# Antibody design against a KEOPS complex subunit

The target is a KEOPS complex subunit from Ignisphaera aggregans: MIVRITVQISMSSREICDSVLESLEPDNVEVPKGIIIEMSCHQSIFIVDVKSEDTSVLTARNTIDDVLVHANLALKTLSSIDMR

The starting antibody Fv, numbered sequentially along each chain: VH: DVQLQESGPSLVKPSQTLSLTCSVTGDSITRRQWSWIRKFPGNRLEYMGYVGNIEITFYNPSLKSRISITRDTSKNQYYLDLNSVTTEDTATYYCANYFLTYWGQGTLVTVSA VL: DIVLTQSPATLSVTPGNSVSLSCRASQSVGSSLHWYQQKSHESPRLLIKAASTLMSGIPSRFSGSGSGTDFTLSINSVETEDFGMYFCQQRGTDLNTFGGGTKLEIK

The two are predicted to dock like this:
């Protein structure tokens, strides 16, 4: 069974989207066996695509949740820098 | 550290398909989108497109009918195919990551009869 | 397509003098404007990202400024290794575009 989950998050700018995407370097996101992930920006929209092949829907959901935690942390860091 | 290396023929005849390989070391190609860029004689740079994991997400509209960018994760390589080339496709071809921070050394491809 | 216009096309300078290179966008790109150096027989090297952020390993004599449509790369006290081509590049839309380049040469 193939499961695909797409999450889209509007960012305040393309620069913020690219910064969040860049902060999610390979070392920050572990990809479980049987999961294919793609992260991108379209204009200012941050997009996370997860495709699960022969792996549980729970694993796909947990992968999305991990990405969102890291994305939120990146946004908080960028907001602190902008306030300066 | 991420390194990219282009390989393929340096001479292609008109109407043929230009096919290049980018070999990536220092990271898995499954983590990001990967790009092709070319530089024409006269120093004009053109972004050609990128390939991602799940689906190809962008080709330059000027090339869309002729370009294909694909990958092989088992070899950690991605590929450029440009169909129906003419002498105007003579350029130095570069592979690069999505953000264009890491570039290959470039390979000159000449299209001539 | 966003057109990036670089000026001048060629800039002749004596080492030790300072220069400014211009890049003008046909529509606003916010701060999504990047500067590359390319020397003969080398690949492009990213100098400045997002208009003003100096990349690690790039000498502090390089700086970038601007937002929207007007951008400047400044080189304070040009050194002999700085001669070559300079390109601006935008990512404000999904189609990346590059400027036509400025050649920095010894006077």

All structures and effects on binding here come from calculation, not experiment.

## The light-chain loops

Problem: What does light-chain Ser32→Phe do to the starting design, our first reference?

Solution: Predicted affinity falls sharply. Ser32, in CDR-L1, rests against the target's helical Glu15 and hydrogen-bonds to it through its backbone. With phenylalanine, no reliable pose emerges, perhaps because the ring is too bulky for this close approach.

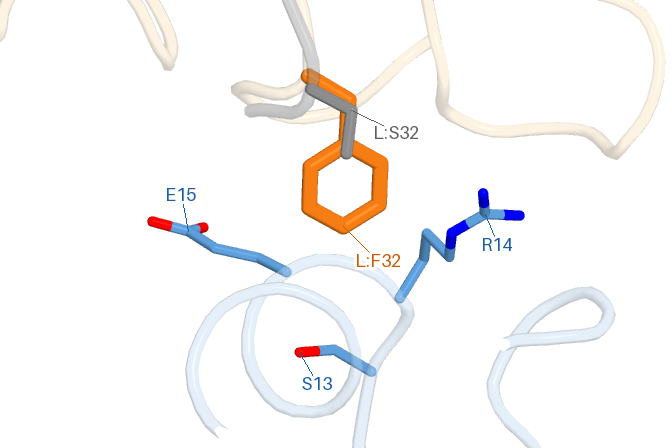
Light-chain Ser32→Phe near target Ser13, Arg14 and Glu15, with the old side chain gray, the new one orange and the target's residues blue. Throughout, dashed lines are the polar contacts of just the one model drawn; some don't hold up in repeat predictions, and the text doesn't count them.

Problem: How does the neighboring light-chain Ser31→Thr fare?

Solution: The edit is predicted to be tolerated, without gain, so the reference stays. Serine touches target Glu15 and makes a backbone hydrogen bond to it. Threonine, also small and polar, hydrogen-bonds to the same residue.

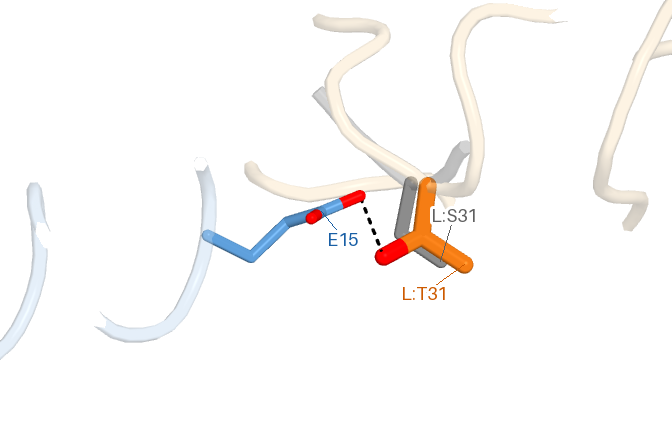
Light-chain Ser31→Thr beside target Glu15.

Problem: What follows from light-chain Asn96→Asp, in CDR-L3?

Solution: Computed binding goes up, and this mutant becomes the reference. Asparagine has no lasting contact, whereas aspartate forms a salt bridge with the target's helical Arg14, the likely source of the gain.

The pose also shifts along the target's strands. Heavy-chain Thr30 meets Glu38, and heavy-chain Asn53 leaves Ile36 and Ile37. Heavy-chain Gln33 settles on Ser40 and moves its hydrogen bond from the backbone of Met39 to that of Cys41.

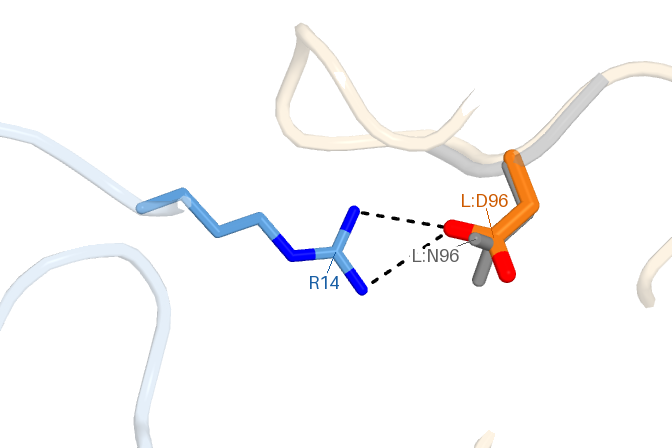
Light-chain Asn96→Asp beside target Arg14, with the old binder laid onto the new pose.

## The heavy-chain loops

Problem: What is the effect of heavy-chain Arg31→Thr, in CDR-H1?

Solution: Predicted affinity holds level, and the reference keeps arginine. Both residues lie against target Pro26, but only arginine pairs with Asp27. That salt bridge apparently adds little.

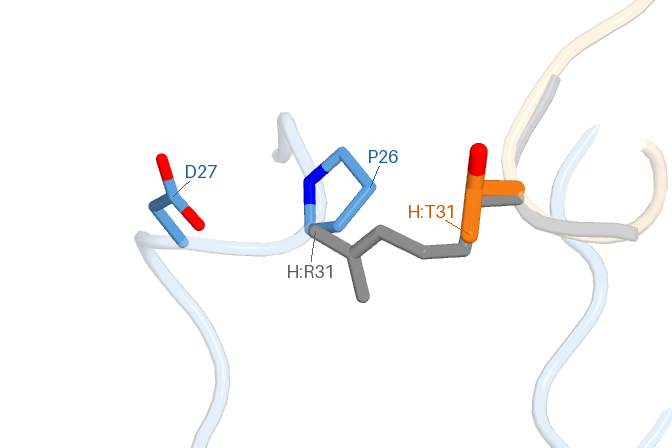
Heavy-chain Arg31→Thr near target Pro26 and Asp27.

Problem: How does heavy-chain Gly52→Ala, in CDR-H2, compare?

Solution: It is favored by the calculation and joins Asp96 in the new reference. Glycine has no stable contact, while alanine grazes the target's strand residues Glu38 and Ser40. Elsewhere, light-chain Arg91 gains a salt bridge to target Asp18. The methyl group may fill a small gap or steady the loop.

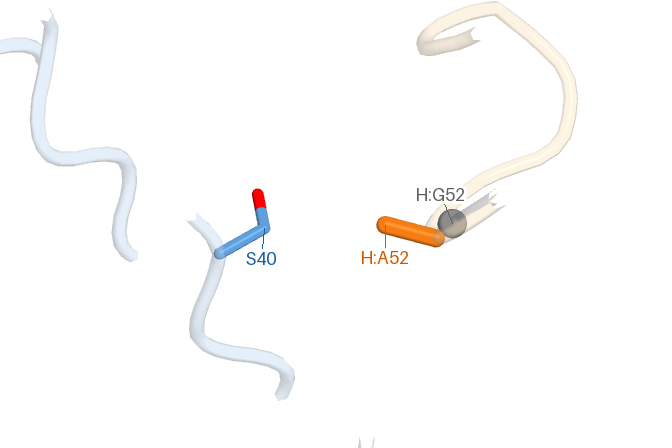
Heavy-chain Gly52→Ala beside target Ser40.

Problem: What happens with heavy-chain Tyr98→Glu, in CDR-H3?

Solution: The mutant is far inferior by the score and is dropped. Tyrosine hydrogen-bonds to target Arg14 and Asp18 and packs against Asp18, Leu21 and Cys41. Glutamate holds none of these, and neighboring heavy-chain Phe99 loses target Leu21 and Glu25. New hydrogen bonds elsewhere to target Gln43 do not compensate. A carboxylate probably suits neither the nonpolar patch nor the nearby Asp18.

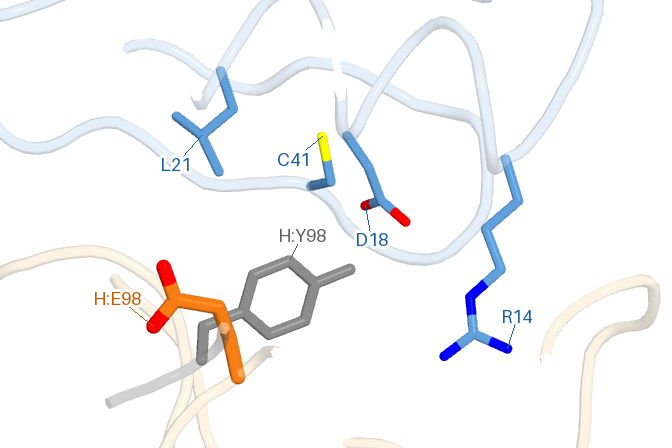
Heavy-chain Tyr98→Glu among target Arg14, Asp18, Leu21 and Cys41.

## CDR-L3 and CDR-L1

Problem: Where does light-chain Asp96→Phe leave the design?

Solution: Computed binding goes down, so aspartate stays. The ring lies against target Arg14 but cannot form aspartate's salt bridge. Light-chain Asp94 pairs with Arg14 instead, and heavy-chain Glu55 with target Arg4, while heavy-chain Tyr50 and Ile56 lose target His42. Packing at this position seems a poor substitute for charge.

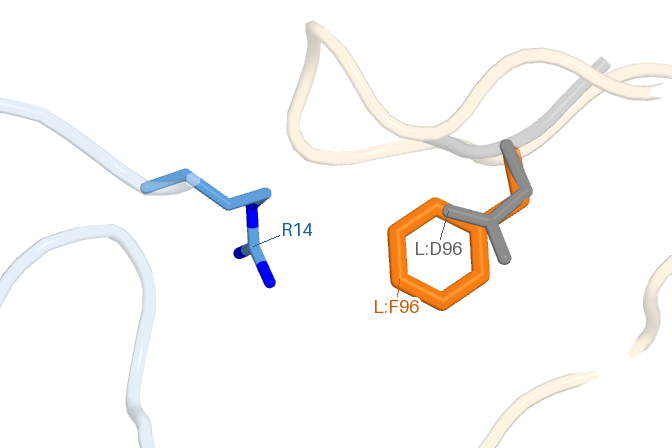
Light-chain Asp96→Phe beside target Arg14.

Problem: What does the calculation make of light-chain Ser32→Asp?

Solution: It rates the edit as neutral, leaving the reference unchanged. Serine now only brushes target Glu15, and aspartate puts a negative charge near both Glu15 and Asp18. Repulsion might be expected, and the contacts do not explain why no penalty appears.

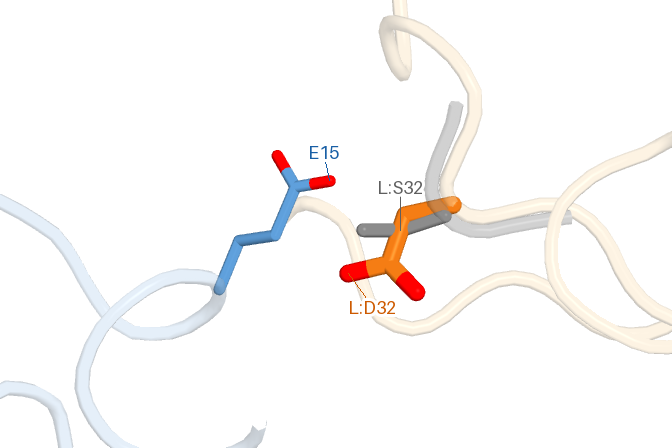
Light-chain Ser32→Asp beside target Glu15.

## CDR-H1 and CDR-H3

Problem: How does heavy-chain Thr30→Tyr perform?

Solution: Predicted affinity hardly moves, and threonine is retained. Both side chains rest on target Ile36 and Glu38. There seems to be room for a ring on this strand, but it finds no new partner.

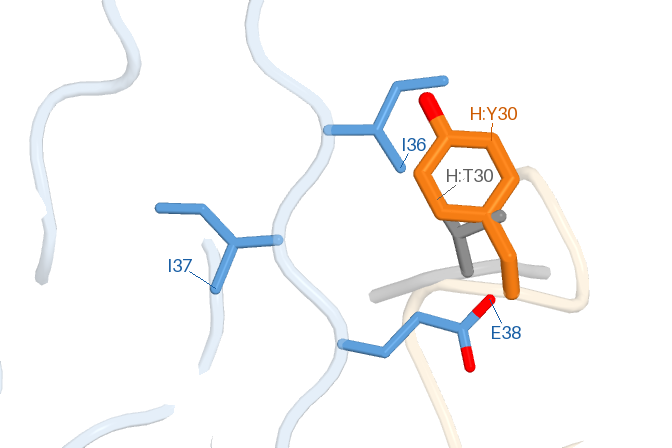
Heavy-chain Thr30→Tyr near target Ile36, Ile37 and Glu38.

Problem: What comes of heavy-chain Tyr98→Val?

Solution: The calculation disfavors it, and tyrosine remains. Valine keeps none of tyrosine's contacts with target Arg14, Asp18, Leu21 and Cys41, and heavy-chain Gln33 moves its hydrogen bond back to target Met39. Valine is probably too short to reach the patch, and it has no hydroxyl to offer.

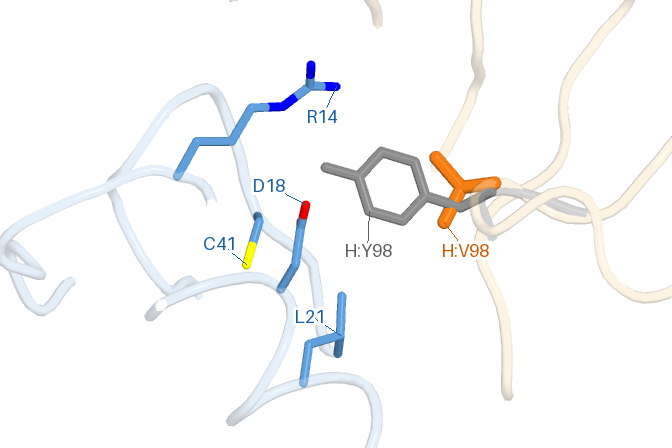
Heavy-chain Tyr98→Val among target Arg14, Asp18, Leu21 and Cys41.

Problem: And heavy-chain Tyr98→Arg?

Solution: This is predicted to be very damaging and is not kept. Arginine forms a salt bridge with target Asp18, but it also sits near the positive Arg14 and gives up tyrosine's packing. With opposite target charges so close together, either charge on the binder probably meets some repulsion, which would explain why both fare worse than valine.

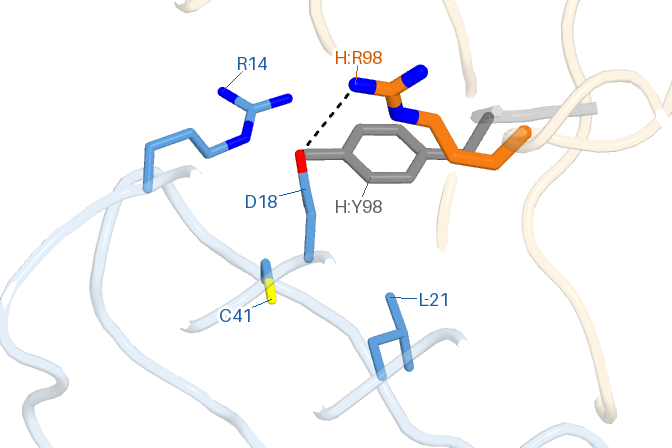
Heavy-chain Tyr98→Arg among target Arg14, Asp18, Leu21 and Cys41.

## The target's helix and strands

Problem: What does light-chain Asp96→Asn do now that heavy-chain Ala52 is present?

Solution: Predicted affinity falls steeply, so the reference keeps aspartate. The salt bridge to target Arg14 fades to a faint touch. Light-chain Asp94 pairs with Arg14 but loses its hydrogen bond to target Gln43. Since asparagine and aspartate are nearly the same shape, the charge is probably what matters.

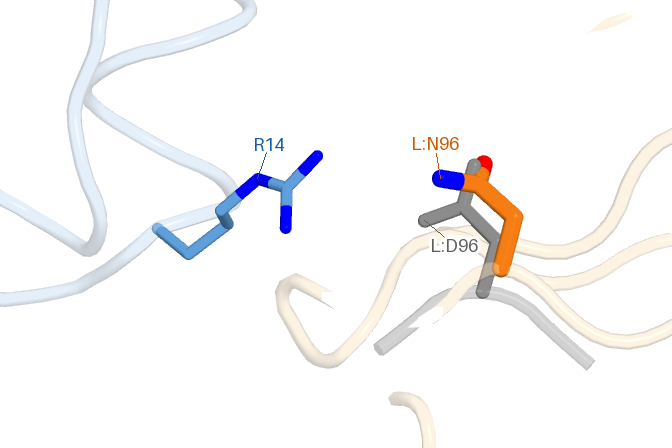
Light-chain Asp96→Asn beside target Arg14.

Problem: What is the result of heavy-chain Gln33→Lys, in CDR-H1?

Solution: Computed binding goes down, and the edit is set aside. Lysine still touches target Ser40 and adds a salt bridge to Glu38, but it hydrogen-bonds to the backbone of Met39 instead of Cys41. The pose shifts, and heavy-chain Tyr50 and Ile56 lose target His42. The rearrangement seems to cost more than the new contacts return.

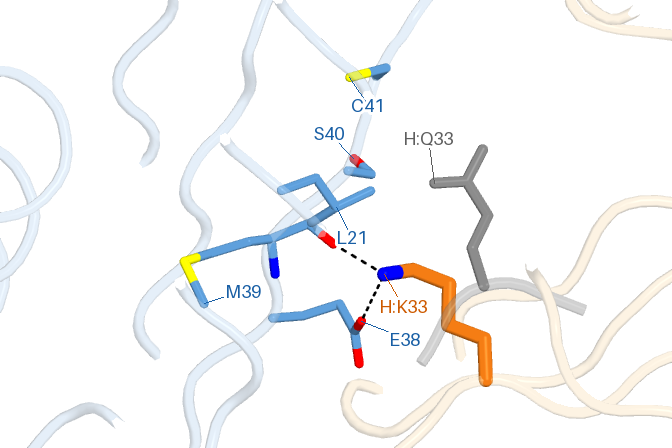
Heavy-chain Gln33→Lys near target Leu21, Glu38, Met39, Ser40 and Cys41.

Problem: How does heavy-chain Ala52→Val turn out?

Solution: The two are about equal by the score, and alanine stays. Valine packs on target Ser40, which alanine only skims, and heavy-chain Arg31 gains contact with target Val29. The extra bulk seems to fit without adding anything.

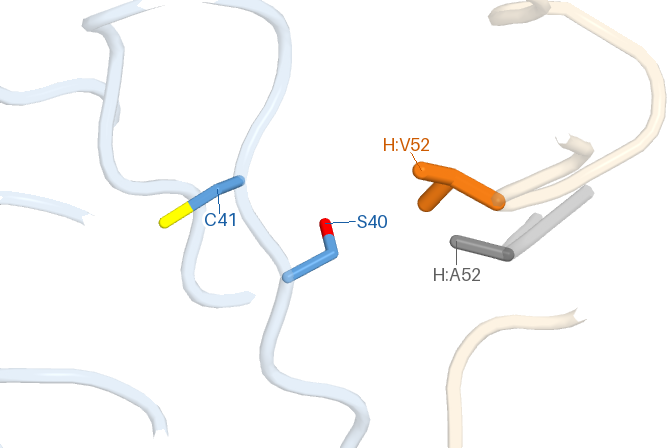
Heavy-chain Ala52→Val near target Ser40 and Cys41.

Problem: What about light-chain Ser31→Asn?

Solution: Computed binding is essentially unchanged, and so is the reference. Both residues make only glancing contact with target Glu15, suggesting that this position contributes little in the current pose.

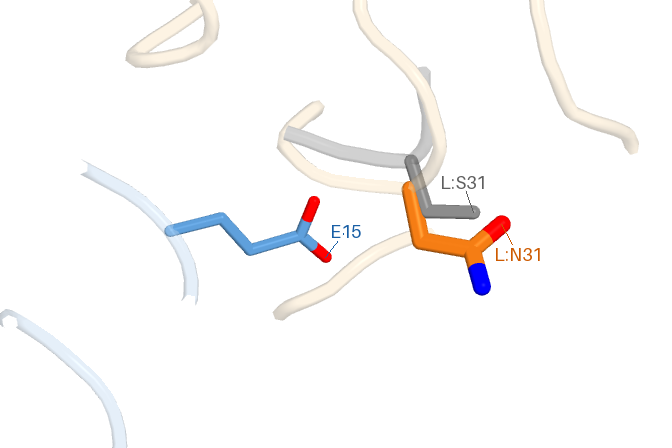
Light-chain Ser31→Asn beside target Glu15.

## The whole interface

The best design carries light-chain Asn96→Asp and heavy-chain Gly52→Ala. It is far superior to the start by the score, and its modelled interface is moderately confident.

Its sequence is: VH: DVQLQESGPSLVKPSQTLSLTCSVTGDSITRRQWSWIRKFPGNRLEYMGYVANIEITFYNPSLKSRISITRDTSKNQYYLDLNSVTTEDTATYYCANYFLTYWGQGTLVTVSA VL: DIVLTQSPATLSVTPGNSVSLSCRASQSVGSSLHWYQQKSHESPRLLIKAASTLMSGIPSRFSGSGSGTDFTLSINSVETEDFGMYFCQQRGTDLDTFGGGTKLEIK

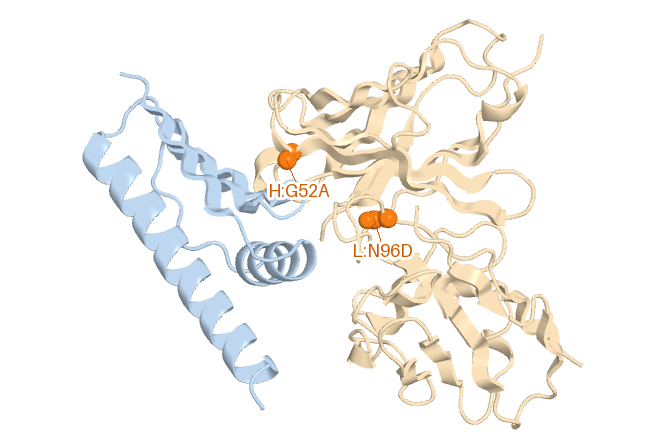
The final complex, with the target pale blue, the binder pale orange and the side chains that differ from the start as orange spheres.

The predictions favor a binder that holds both the target's helix and its strands. On the helix, Arg14 wants a negative partner at light-chain 96. Heavy-chain 98 does best as tyrosine, which hydrogen-bonds to Arg14 and Asp18 while covering Leu21 and Cys41. On the strands, alanine or valine suits heavy-chain 52 beside Ser40, and glutamine at heavy-chain 33 suits the backbone of Cys41.

Other modelled contacts are not tested by any edit. Heavy-chain Phe99 lies along the helix, and heavy-chain Tyr50 and Ile56 hold His42. Light-chain Arg91 and Lys49 pair with target Asp18 and Glu22, and heavy-chain Arg32 and Arg71 with Glu25 and Glu38.

The edits tried at heavy-chain 30 and 31 and light-chain 31 make little predicted difference. The calculation argues against a bulky ring at light-chain 32, a neutral residue at light-chain 96, a short or charged one at heavy-chain 98, and lysine at heavy-chain 33.